Side-chain swaps in a nanobody against a Bacillota peptidase-domain protein

The surface this nanobody covers is a patch of strands and loops with a helix alongside, mixing aromatic side chains, acidic groups and exposed backbone. It belongs to a Peptidase S24/S26A/S26B/S26C domain-containing protein from Bacillota. Every structure and outcome here comes from computation, not from a laboratory measurement.

Target sequence: MTAIENIIDYEEISQEQARTGEFYGLQIKGDSMEPRITEGDVVIVRKQETVENGEIAVILINGDDATVKKFYKTDAGIKLVSTNPTYDPFFFTPDEVNTLPVSVIGKVVELRAKF

Starting nanobody: QVQLVESGGGLVQAGDSLRLACAASGITSLLQAMGWFRQAPGKEREYIARISIQSGRTYYADSVKGRYTISRDNAKNTAYLQMNSLKPEDTANYYCAASIPGDAGPKERFWSYWGQGTQVTVSS

Here is the predicted structure of the unmutated complex.
Amino acid sequence: MTAIENIIDYEEISQEQARTGEFYGLQIKGDSMEPRITEGDVVIVRKQETVENGEIAVILINGDDATVKKFYKTDAGIKLVSTNPTYDPFFFTPDEVNTLPVSVIGKVVELRAKF
Amino acid sequence: QVQLVESGGGLVQAGDSLRLACAASGITSLLQAMGWFRQAPGKEREYIARISIQSGRTYYADSVKGRYTISRDNAKNTAYLQMNSLKPEDTANYYCAASIPGDAGPKERFWSYWGQGTQVTVSS
Repeated sequence: MTAIENIIDYEEISQEQARTGEFYGLQIKGDSMEPRITEGDVVIVRKQETVENGEIAVILINGDDATVKKFYKTDAGIKLVSTNPTYDPFFFTPDEVNTLPVSVIGKVVELRAKF
Repeated sequence: QVQLVESGGGLVQAGDSLRLACAASGITSLLQAMGWFRQAPGKEREYIARISIQSGRTYYADSVKGRYTISRDNAKNTAYLQMNSLKPEDTANYYCAASIPGDAGPKERFWSYWGQGTQVTVSS
């Protein structure tokens, strides 16, 4: 799995946004968040451990693998949703969330697309 | 964390059928999909098919559509590739792959786990 790469410096984030927390950039690998986010795009992520349902999050699985998905949490566990319709939602039970574990490590707040 | 072991390869005649199996072990609850690629000598790995583990939904490359079927036995954590009407150009090393919740598209770099491969040779 390709490691997360931060290529966005502090000057590319508004002063107001920078005062609200820590941010990092991730270069996107893969096609699961197409059409809006494509491979090679950079997303700006605010470091945080929770997100609201429907927000795009960076999720760490088993301490090793990070993925970018729409995030939903309910009493039944976690649902990760790709915006590319060829990918089905993926579900983790509450036990799996605790034992793998599965955790949010940031919220995607901005997309910097390259054309 | 996840190990994949392919089996079922061998030497067959054109027109024959063959069934490959890929057994997954380890922390398989983190897997989104299993799939198959193949690689002929001197060529890049070619995507063949995938199956979504939780939904069972399948996708196929155009080159094998109608001749190959991917399926899965959830109880055994095993994916199968049924190959029918085999042609000499199907000769290749066949690789099982698995992905985490993320990408499972036609490029090999989208897949997190790989088997060692099983050789299929189709003589004319």

Numbering runs sequentially along each chain, not by an antibody scheme. Swapped residues are always the binder's, and CDR1, CDR2 and CDR3 are its binding loops. Each round builds on the best design so far and is compared with it.

Round 1. Tyr113 in CDR3 just grazes target Asp65. Relative to the starting design, would Tyr113 to Ser be expected to raise or lower binding? Prediction: lower it, so the swap is dropped. Serine makes no lasting contact, and binder Pro101 loses its backbone hydrogen bond to target Thr67. The ring may help by supporting the shape of CDR3.

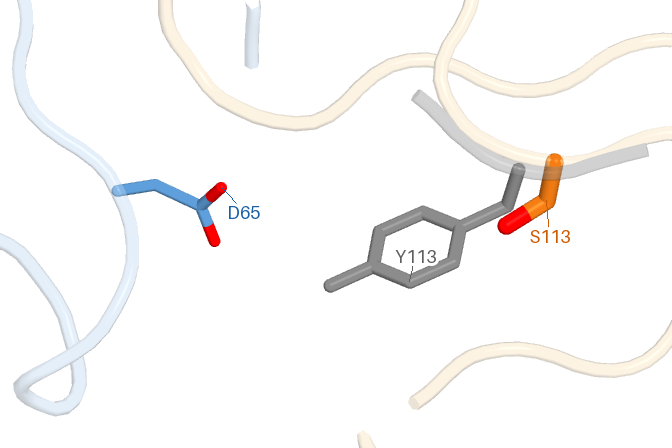
Tyr113 to Ser near target Asp65, with the old side chain gray, the new one orange and target residues blue. These views use one predicted model apiece and draw its polar contacts as dashes; some don't hold up in repeat predictions, and the text doesn't count them.

Round 2. Ser52 in CDR2 brushes target Asp88, while Phe110 in CDR3 rests against target Lys29, Gly30 and Glu39. Do Ser52 to Asp and Phe110 to Met give the target a stronger partner? Prediction: yes, a stronger one, and both are carried forward. Met110 touches only Gly30, and Asp52 sits near the like charge of Asp88, so neither explains the gain directly. It may come from CDR1, where Leu30 now reaches target Ile61 and Gln32 hydrogen-bonds to the backbone of target Asp88.

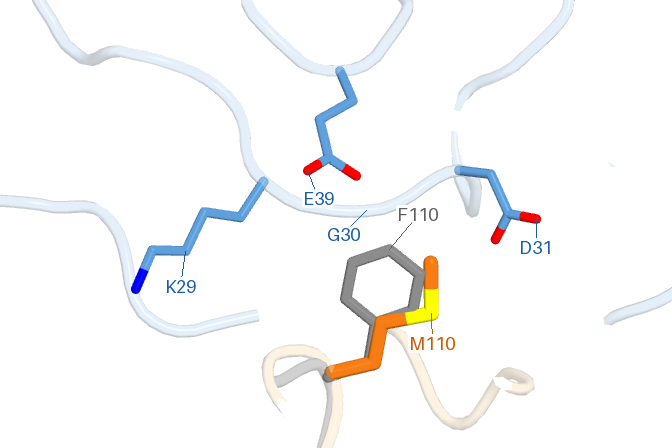
Phe110 to Met, with target Lys29, Gly30, Asp31 and Glu39.

Round 3. Gln32 in CDR1 makes that bond to target Asp88 and leans on target Phe90. After Gln32 to Asn, does binding go down? Prediction: yes, sharply, and Gln32 stays. The variant cannot be placed reliably on the target. Asparagine keeps the amide but is one carbon shorter, so reach may matter here.

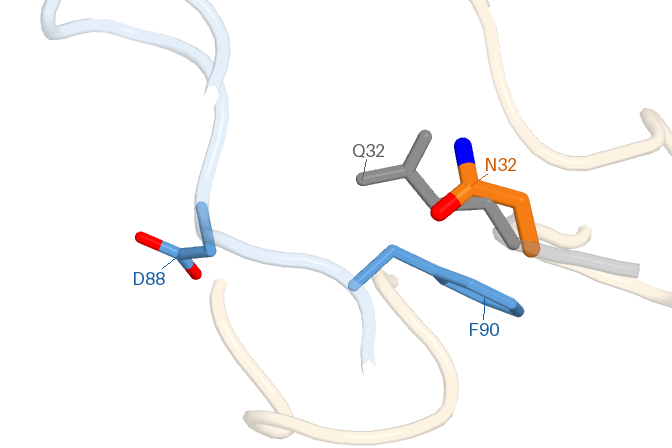
Gln32 to Asn, with target Asp88 and Phe90.

Round 4. Ile27 in CDR1 lightly touches target Asn62 and Leu100. Arg57 in CDR2 forms a salt bridge with target Asp88, hydrogen-bonds to the Pro85 backbone and contacts Thr86. Gly102 in CDR3 skims target Met1, Ser32, Lys69 and Tyr87. Would Ile27 to Thr, Arg57 to Leu and Gly102 to Val raise or lower binding? Prediction: lower it greatly, and none is kept. No dependable binding position emerges. Leucine cannot make arginine's polar bonds, and valine may crowd the loop, but the effects cannot be separated.

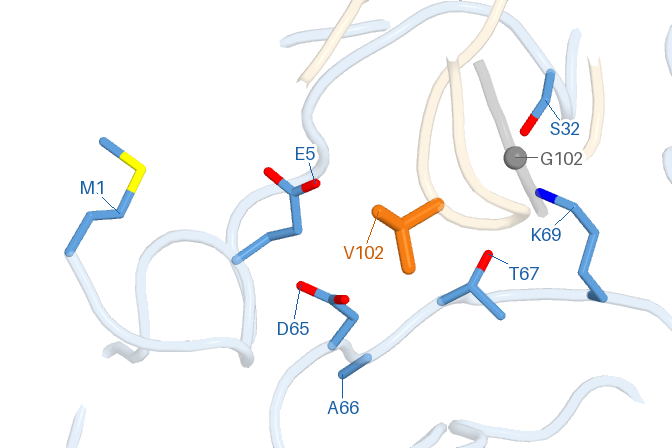
Gly102 to Val, with target residues including Met1, Ser32, Thr67 and Lys69.

Round 5. Leu30 in CDR1 lies against target Ile61 and Asn62. Does Leu30 to Tyr make a stronger partner? Prediction: no, a roughly equivalent one, so Leu30 stays. Tyrosine keeps both contacts and adds target Phe92 and Leu100, but binder Pro101 loses Phe92. The ring may simply trade one hydrophobic contact for another.

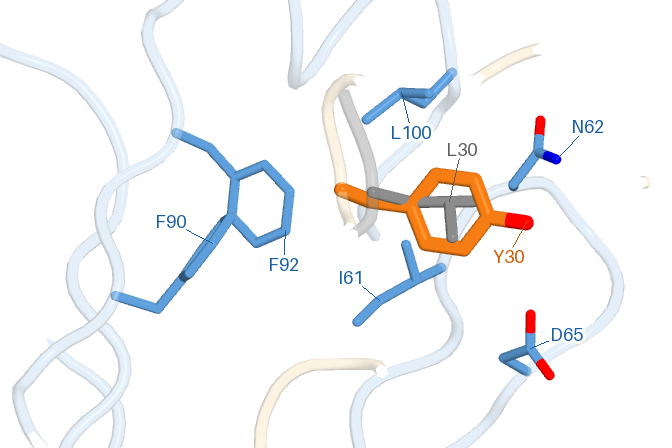
Leu30 to Tyr, with target residues including Ile61, Asn62, Phe92 and Leu100.

Round 6. Arg50 in CDR2 grazes target Thr86 and Tyr87. In CDR3, Asp103 has only glancing contacts, including target Lys29 through Ser32, and Met110 touches target Gly30. After Arg50 to Tyr, Asp103 to Tyr and Met110 to Tyr, does binding go down? Prediction: no, it goes up, and all three are carried forward. Tyr103 covers target Lys29 and Gly30 and hydrogen-bonds to the Lys29 backbone. Tyr110 meets Gly30 and Glu39, hydrogen-bonding to the latter, while Tyr50 finds no lasting partner. Flat rings plausibly suit the backbone exposed at Gly30, though this round cannot credit any single swap.

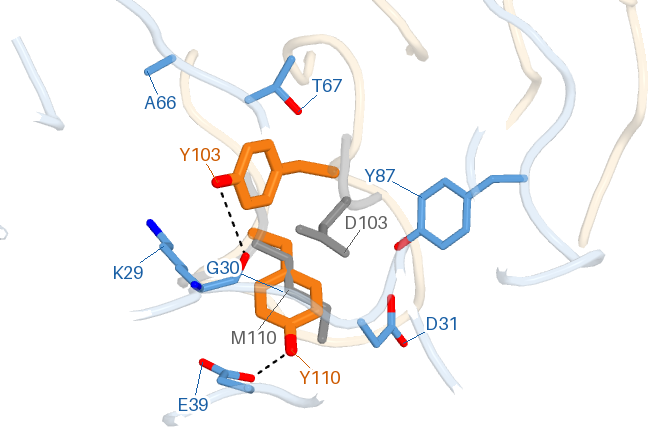
Asp103 to Tyr and Met110 to Tyr, with target residues including Lys29, Gly30, Asp31 and Glu39.

Round 7. Tyr103 and Tyr110 together cover target Lys29, Gly30 and Glu39. Would Tyr103 to Asp and Tyr110 to His raise or lower binding? Prediction: lower it by a wide margin, so both tyrosines remain. Asp103 only skims target Tyr87, and His110 hydrogen-bonds to that same residue. Binder Ser55 also loses target Asp88. Uncovering the Gly30 loop probably contributes.

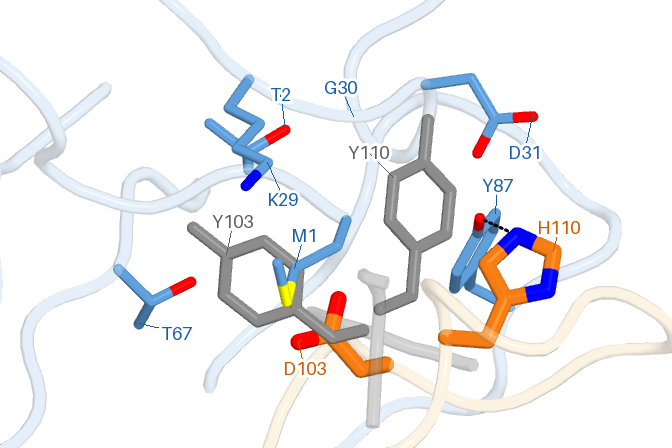
Tyr103 to Asp and Tyr110 to His, with target residues including Lys29, Gly30, Asp31 and Tyr87.

Round 8. Tyr103 rests on target Lys29 and Gly30 and bonds to the Lys29 backbone. Does Tyr103 to Asn give the target a stronger partner? Prediction: no, a weaker one, and it is set aside. Asparagine is left with a faint touch on target Tyr87. Its amide may take up room at the interface without finding a hydrogen-bond partner.

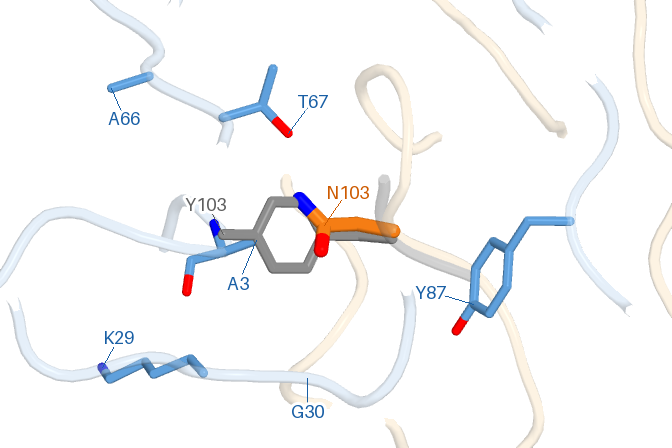
Tyr103 to Asn, with target residues including Lys29, Gly30 and Tyr87.

Round 9. Gln54 in CDR2 lies against target Phe90 and Phe91 and hydrogen-bonds to the Phe91 backbone. After Gln54 to Arg, does binding go down? Prediction: yes, steeply, and Gln54 stays. Arginine keeps only Phe90, while binder Ser55 loses target Asp88 and binder Ser29 loses target Glu96. A neutral amide seems to fit this strand edge better than a longer, charged side chain.

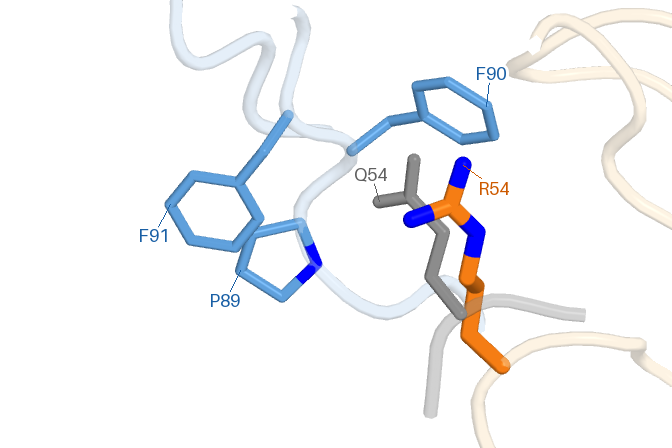
Gln54 to Arg, with target Pro89, Phe90 and Phe91.

Round 10. Tyr103 still sits against target Lys29 and Gly30. Would Tyr103 to Gly raise or lower binding? Prediction: neither, as it stays about level, and Tyr103 is retained. Glycine merely brushes target Met1, Thr2 and Tyr87, but binder Gly102 gains a backbone hydrogen bond with Met1, and binder Gln32 regains target Asp88 and Phe90. The ring is therefore not essential in the model, perhaps because a more flexible loop can compensate.

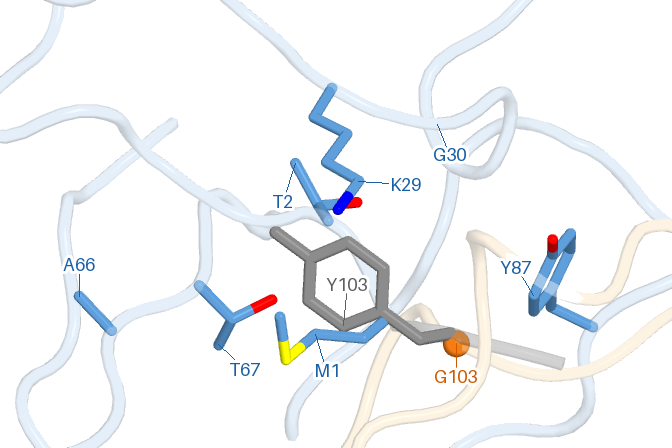
Tyr103 to Gly, with target residues including Met1, Thr2, Lys29, Gly30 and Tyr87.

Round 11. Tyr110 touches target Gly30 and hydrogen-bonds to target Glu39. Does Tyr110 to Lys make a stronger partner? Prediction: no, a far weaker one, and it is discarded. Lysine forms a salt bridge with target Asp31 and a hydrogen bond to target Tyr87, but leaves Gly30 and Glu39. Binder Tyr59 also loses its bond to target Thr86. An added charge pair apparently cannot replace the lost packing.

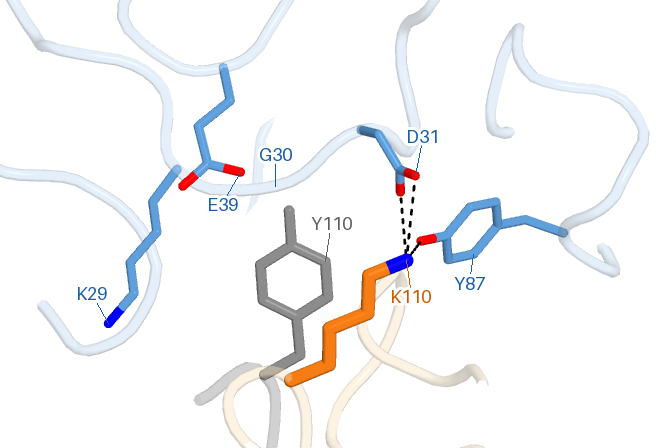
Tyr110 to Lys, with target Lys29, Gly30, Asp31, Glu39 and Tyr87.

Round 12. Tyr110 again starts against target Gly30 and Glu39. After Tyr110 to Gln, does binding go down? Prediction: yes, it goes down, and the swap is dropped. Like histidine and lysine, glutamine hydrogen-bonds to target Tyr87 and gives up Gly30. This suggests that position 110 needs hydrophobic surface to stay on that loop.

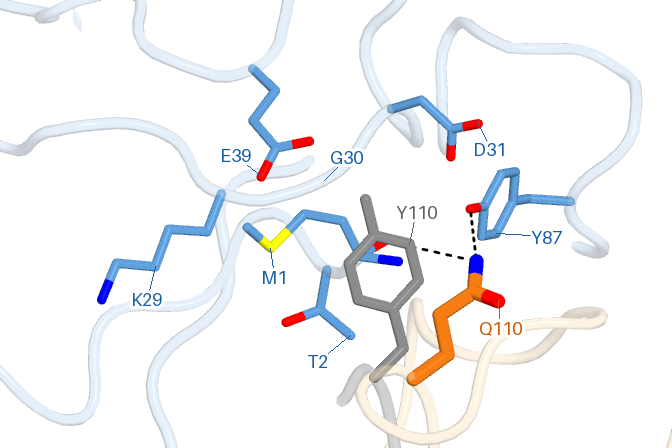
Tyr110 to Gln, with target residues including Gly30, Glu39 and Tyr87.

Round 13. Ser29 in CDR1 touches target Glu96, Ser55 in CDR2 hydrogen-bonds to target Asp88, and Tyr113 grazes target Asp65. Would Ser29 to Arg, Ser55 to Asn and Tyr113 to His raise or lower binding? Prediction: lower it greatly, and none is kept. Arg29 makes a salt bridge with Glu96 and bonds to the target's Phe91 backbone, while binder Gln54 loses Phe91. Asn55 only skims target Thr86 and Asp88, and His113 has no stable contact. Loosening CDR2 may outweigh the new salt bridge, though no swap is isolated.

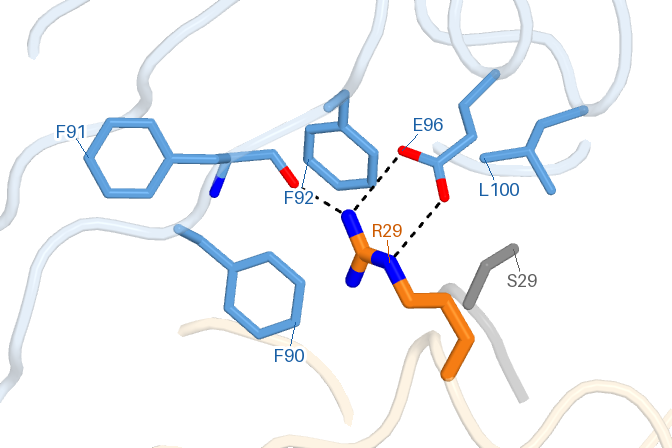
Ser29 to Arg, with target Phe90, Phe91, Phe92, Glu96 and Leu100.

Round 14. Tyr103 holds its contacts with target Lys29 and Gly30. Does Tyr103 to Gln give the target a stronger partner? Prediction: no, a much weaker one, so Tyr103 stays. Glutamine lightly touches target Thr2, Ala3 and Tyr87, and binder Tyr110 no longer rests against target Glu39. Since glycine is tolerated, an ill-fitting amide is a likelier cause than the missing ring alone.

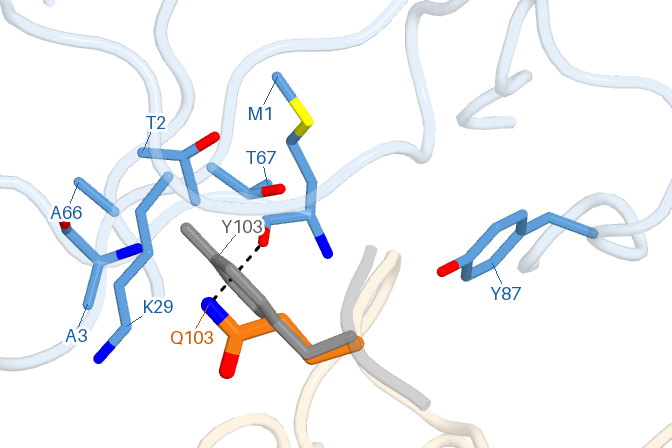
Tyr103 to Gln, with target residues including Thr2, Ala3, Lys29 and Tyr87.

Round 15. Gln32 now only brushes target Asp88 and Phe90, Arg57 forms a salt bridge with Asp88, and Tyr59 in CDR2 hydrogen-bonds to the backbone of target Thr86. After Gln32 to Arg, Arg57 to Lys and Tyr59 to Phe, does binding go down? Prediction: yes, sharply, and all three are dropped. The binder's placement becomes uncertain. Phenylalanine lacks the bonding hydroxyl, lysine changes the geometry of the charge, and arginine adds bulk at position 32. Any of these could be responsible.

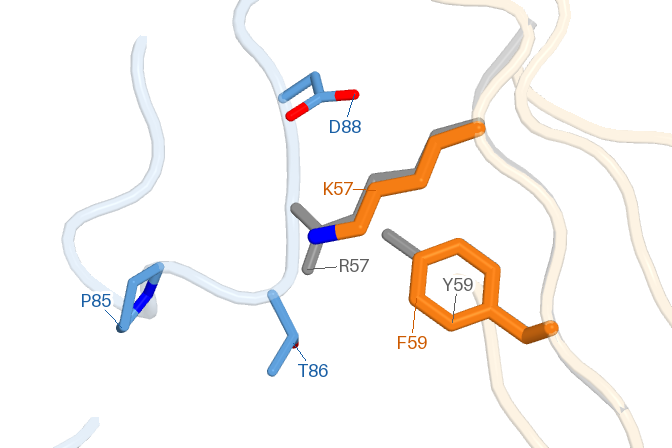
Arg57 to Lys and Tyr59 to Phe, laid onto the earlier design's pose, with target Pro85, Thr86 and Asp88.

Round 16. Leu31 in CDR1 makes only faint contact with target Phe90. Would Leu31 to His raise or lower binding? Prediction: lower it greatly, so Leu31 stays. The model finds no trustworthy arrangement for the complex. So small a contact does not explain the loss, but leucine may help shape CDR1.

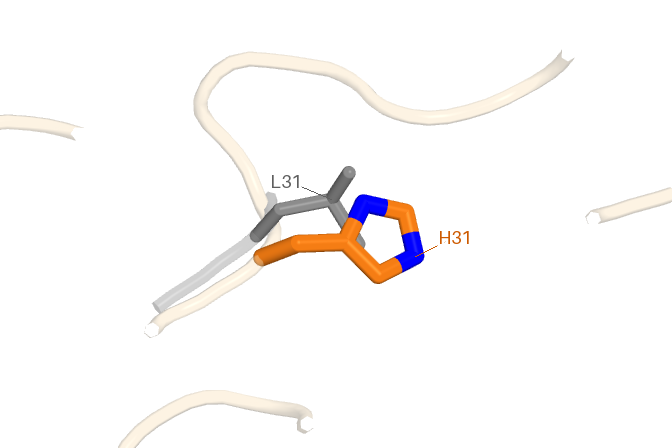
Leu31 to His, with no target residue close enough to be drawn.

Round 17. Asp52 sits near the like charge of target Asp88, Gly102 makes a backbone hydrogen bond to target Ser32, and Tyr103 bonds to the backbone of target Lys29. Do Asp52 to Arg, Gly102 to Ala and Tyr103 to Phe make a stronger partner? Prediction: no, a far weaker one, and none is kept. The variant cannot be positioned with confidence, despite offering Asp88 an opposite charge. As in round 4, Gly102 gains a side chain that may crowd the loop, but the other swaps cloud that reading.

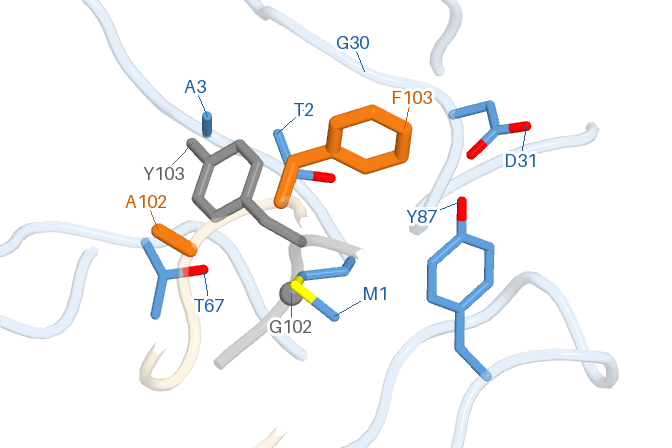
Gly102 to Ala and Tyr103 to Phe, with target residues including Met1, Gly30, Asp31 and Tyr87.

Round 18. Tyr110 lies on target Gly30 and Glu39 and hydrogen-bonds to the latter. After Tyr110 to Trp, does binding go down? Prediction: no, it goes up, and the swap is kept. Tryptophan retains the Glu39 bond and spreads across target Lys29, Gly30 and Asp31. Binder Tyr103 moves its hydrogen bond to the backbone of target Ala66, and binder Tyr59 settles against target Thr86. The larger ring probably covers the loop more fully while still supplying a donor for Glu39.

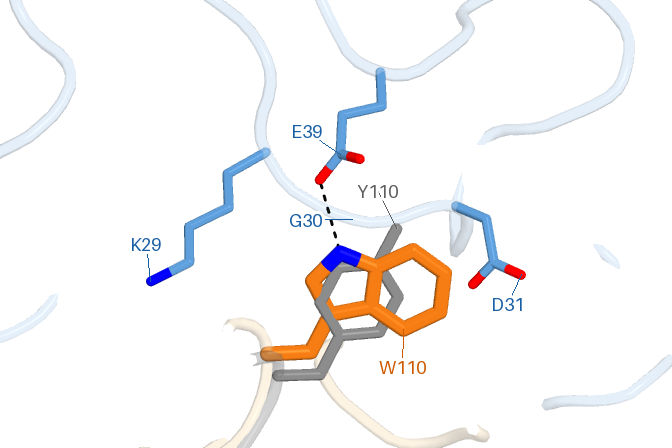
Tyr110 to Trp, with target Lys29, Gly30, Asp31 and Glu39.

The best design overall comes from round 18 and differs from the start by Arg50 to Tyr, Ser52 to Asp, Asp103 to Tyr and Phe110 to Trp. It is predicted to bind far better than the starting nanobody, with a confidently modelled interface.

Final nanobody: QVQLVESGGGLVQAGDSLRLACAASGITSLLQAMGWFRQAPGKEREYIAYIDIQSGRTYYADSVKGRYTISRDNAKNTAYLQMNSLKPEDTANYYCAASIPGYAGPKERWWSYWGQGTQVTVSS

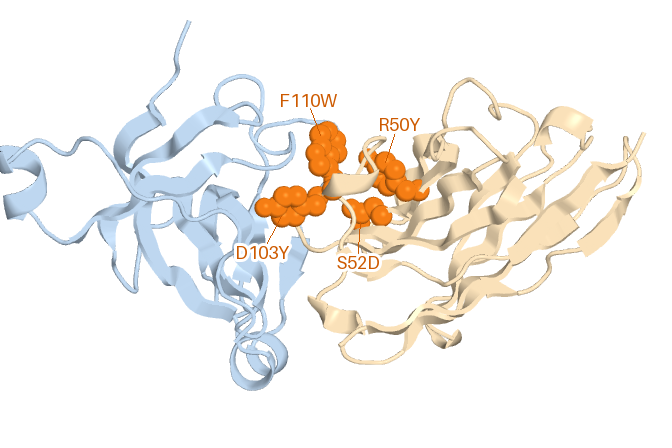
The whole final complex, with the target pale blue, the binder pale orange and side chains that differ from the start as orange spheres.

What does this target want from a binder? On its Lys29 to Asp31 loop, the predictions favor a broad aromatic ring at binder position 110 that can also donate a hydrogen bond to target Glu39. Tryptophan does best, while lysine and glutamine fare poorly. At binder position 103 they favor tyrosine or glycine over asparagine or glutamine. Nearby, binder Arg109 pairs with Glu39, and binder Pro101, Gly102 and Ala104 supply backbone hydrogen bonds.

Along target Pro85 to Phe91, the predictions favor keeping the binder's neutral amides Gln32 and Gln54. They also support keeping its Ser55 hydroxyl, Arg57 charge and Tyr59 hydroxyl, and leaving Gly102 small, although those positions change only alongside others. In CDR1, leucine or tyrosine at position 30 suits target Ile61.

The predictions argue against trading established packing or hydrogen bonds for a new salt bridge. They also warn against treating lightly touching residues as free to change, since single swaps at binder Leu31 and Tyr113 both weaken modelled binding.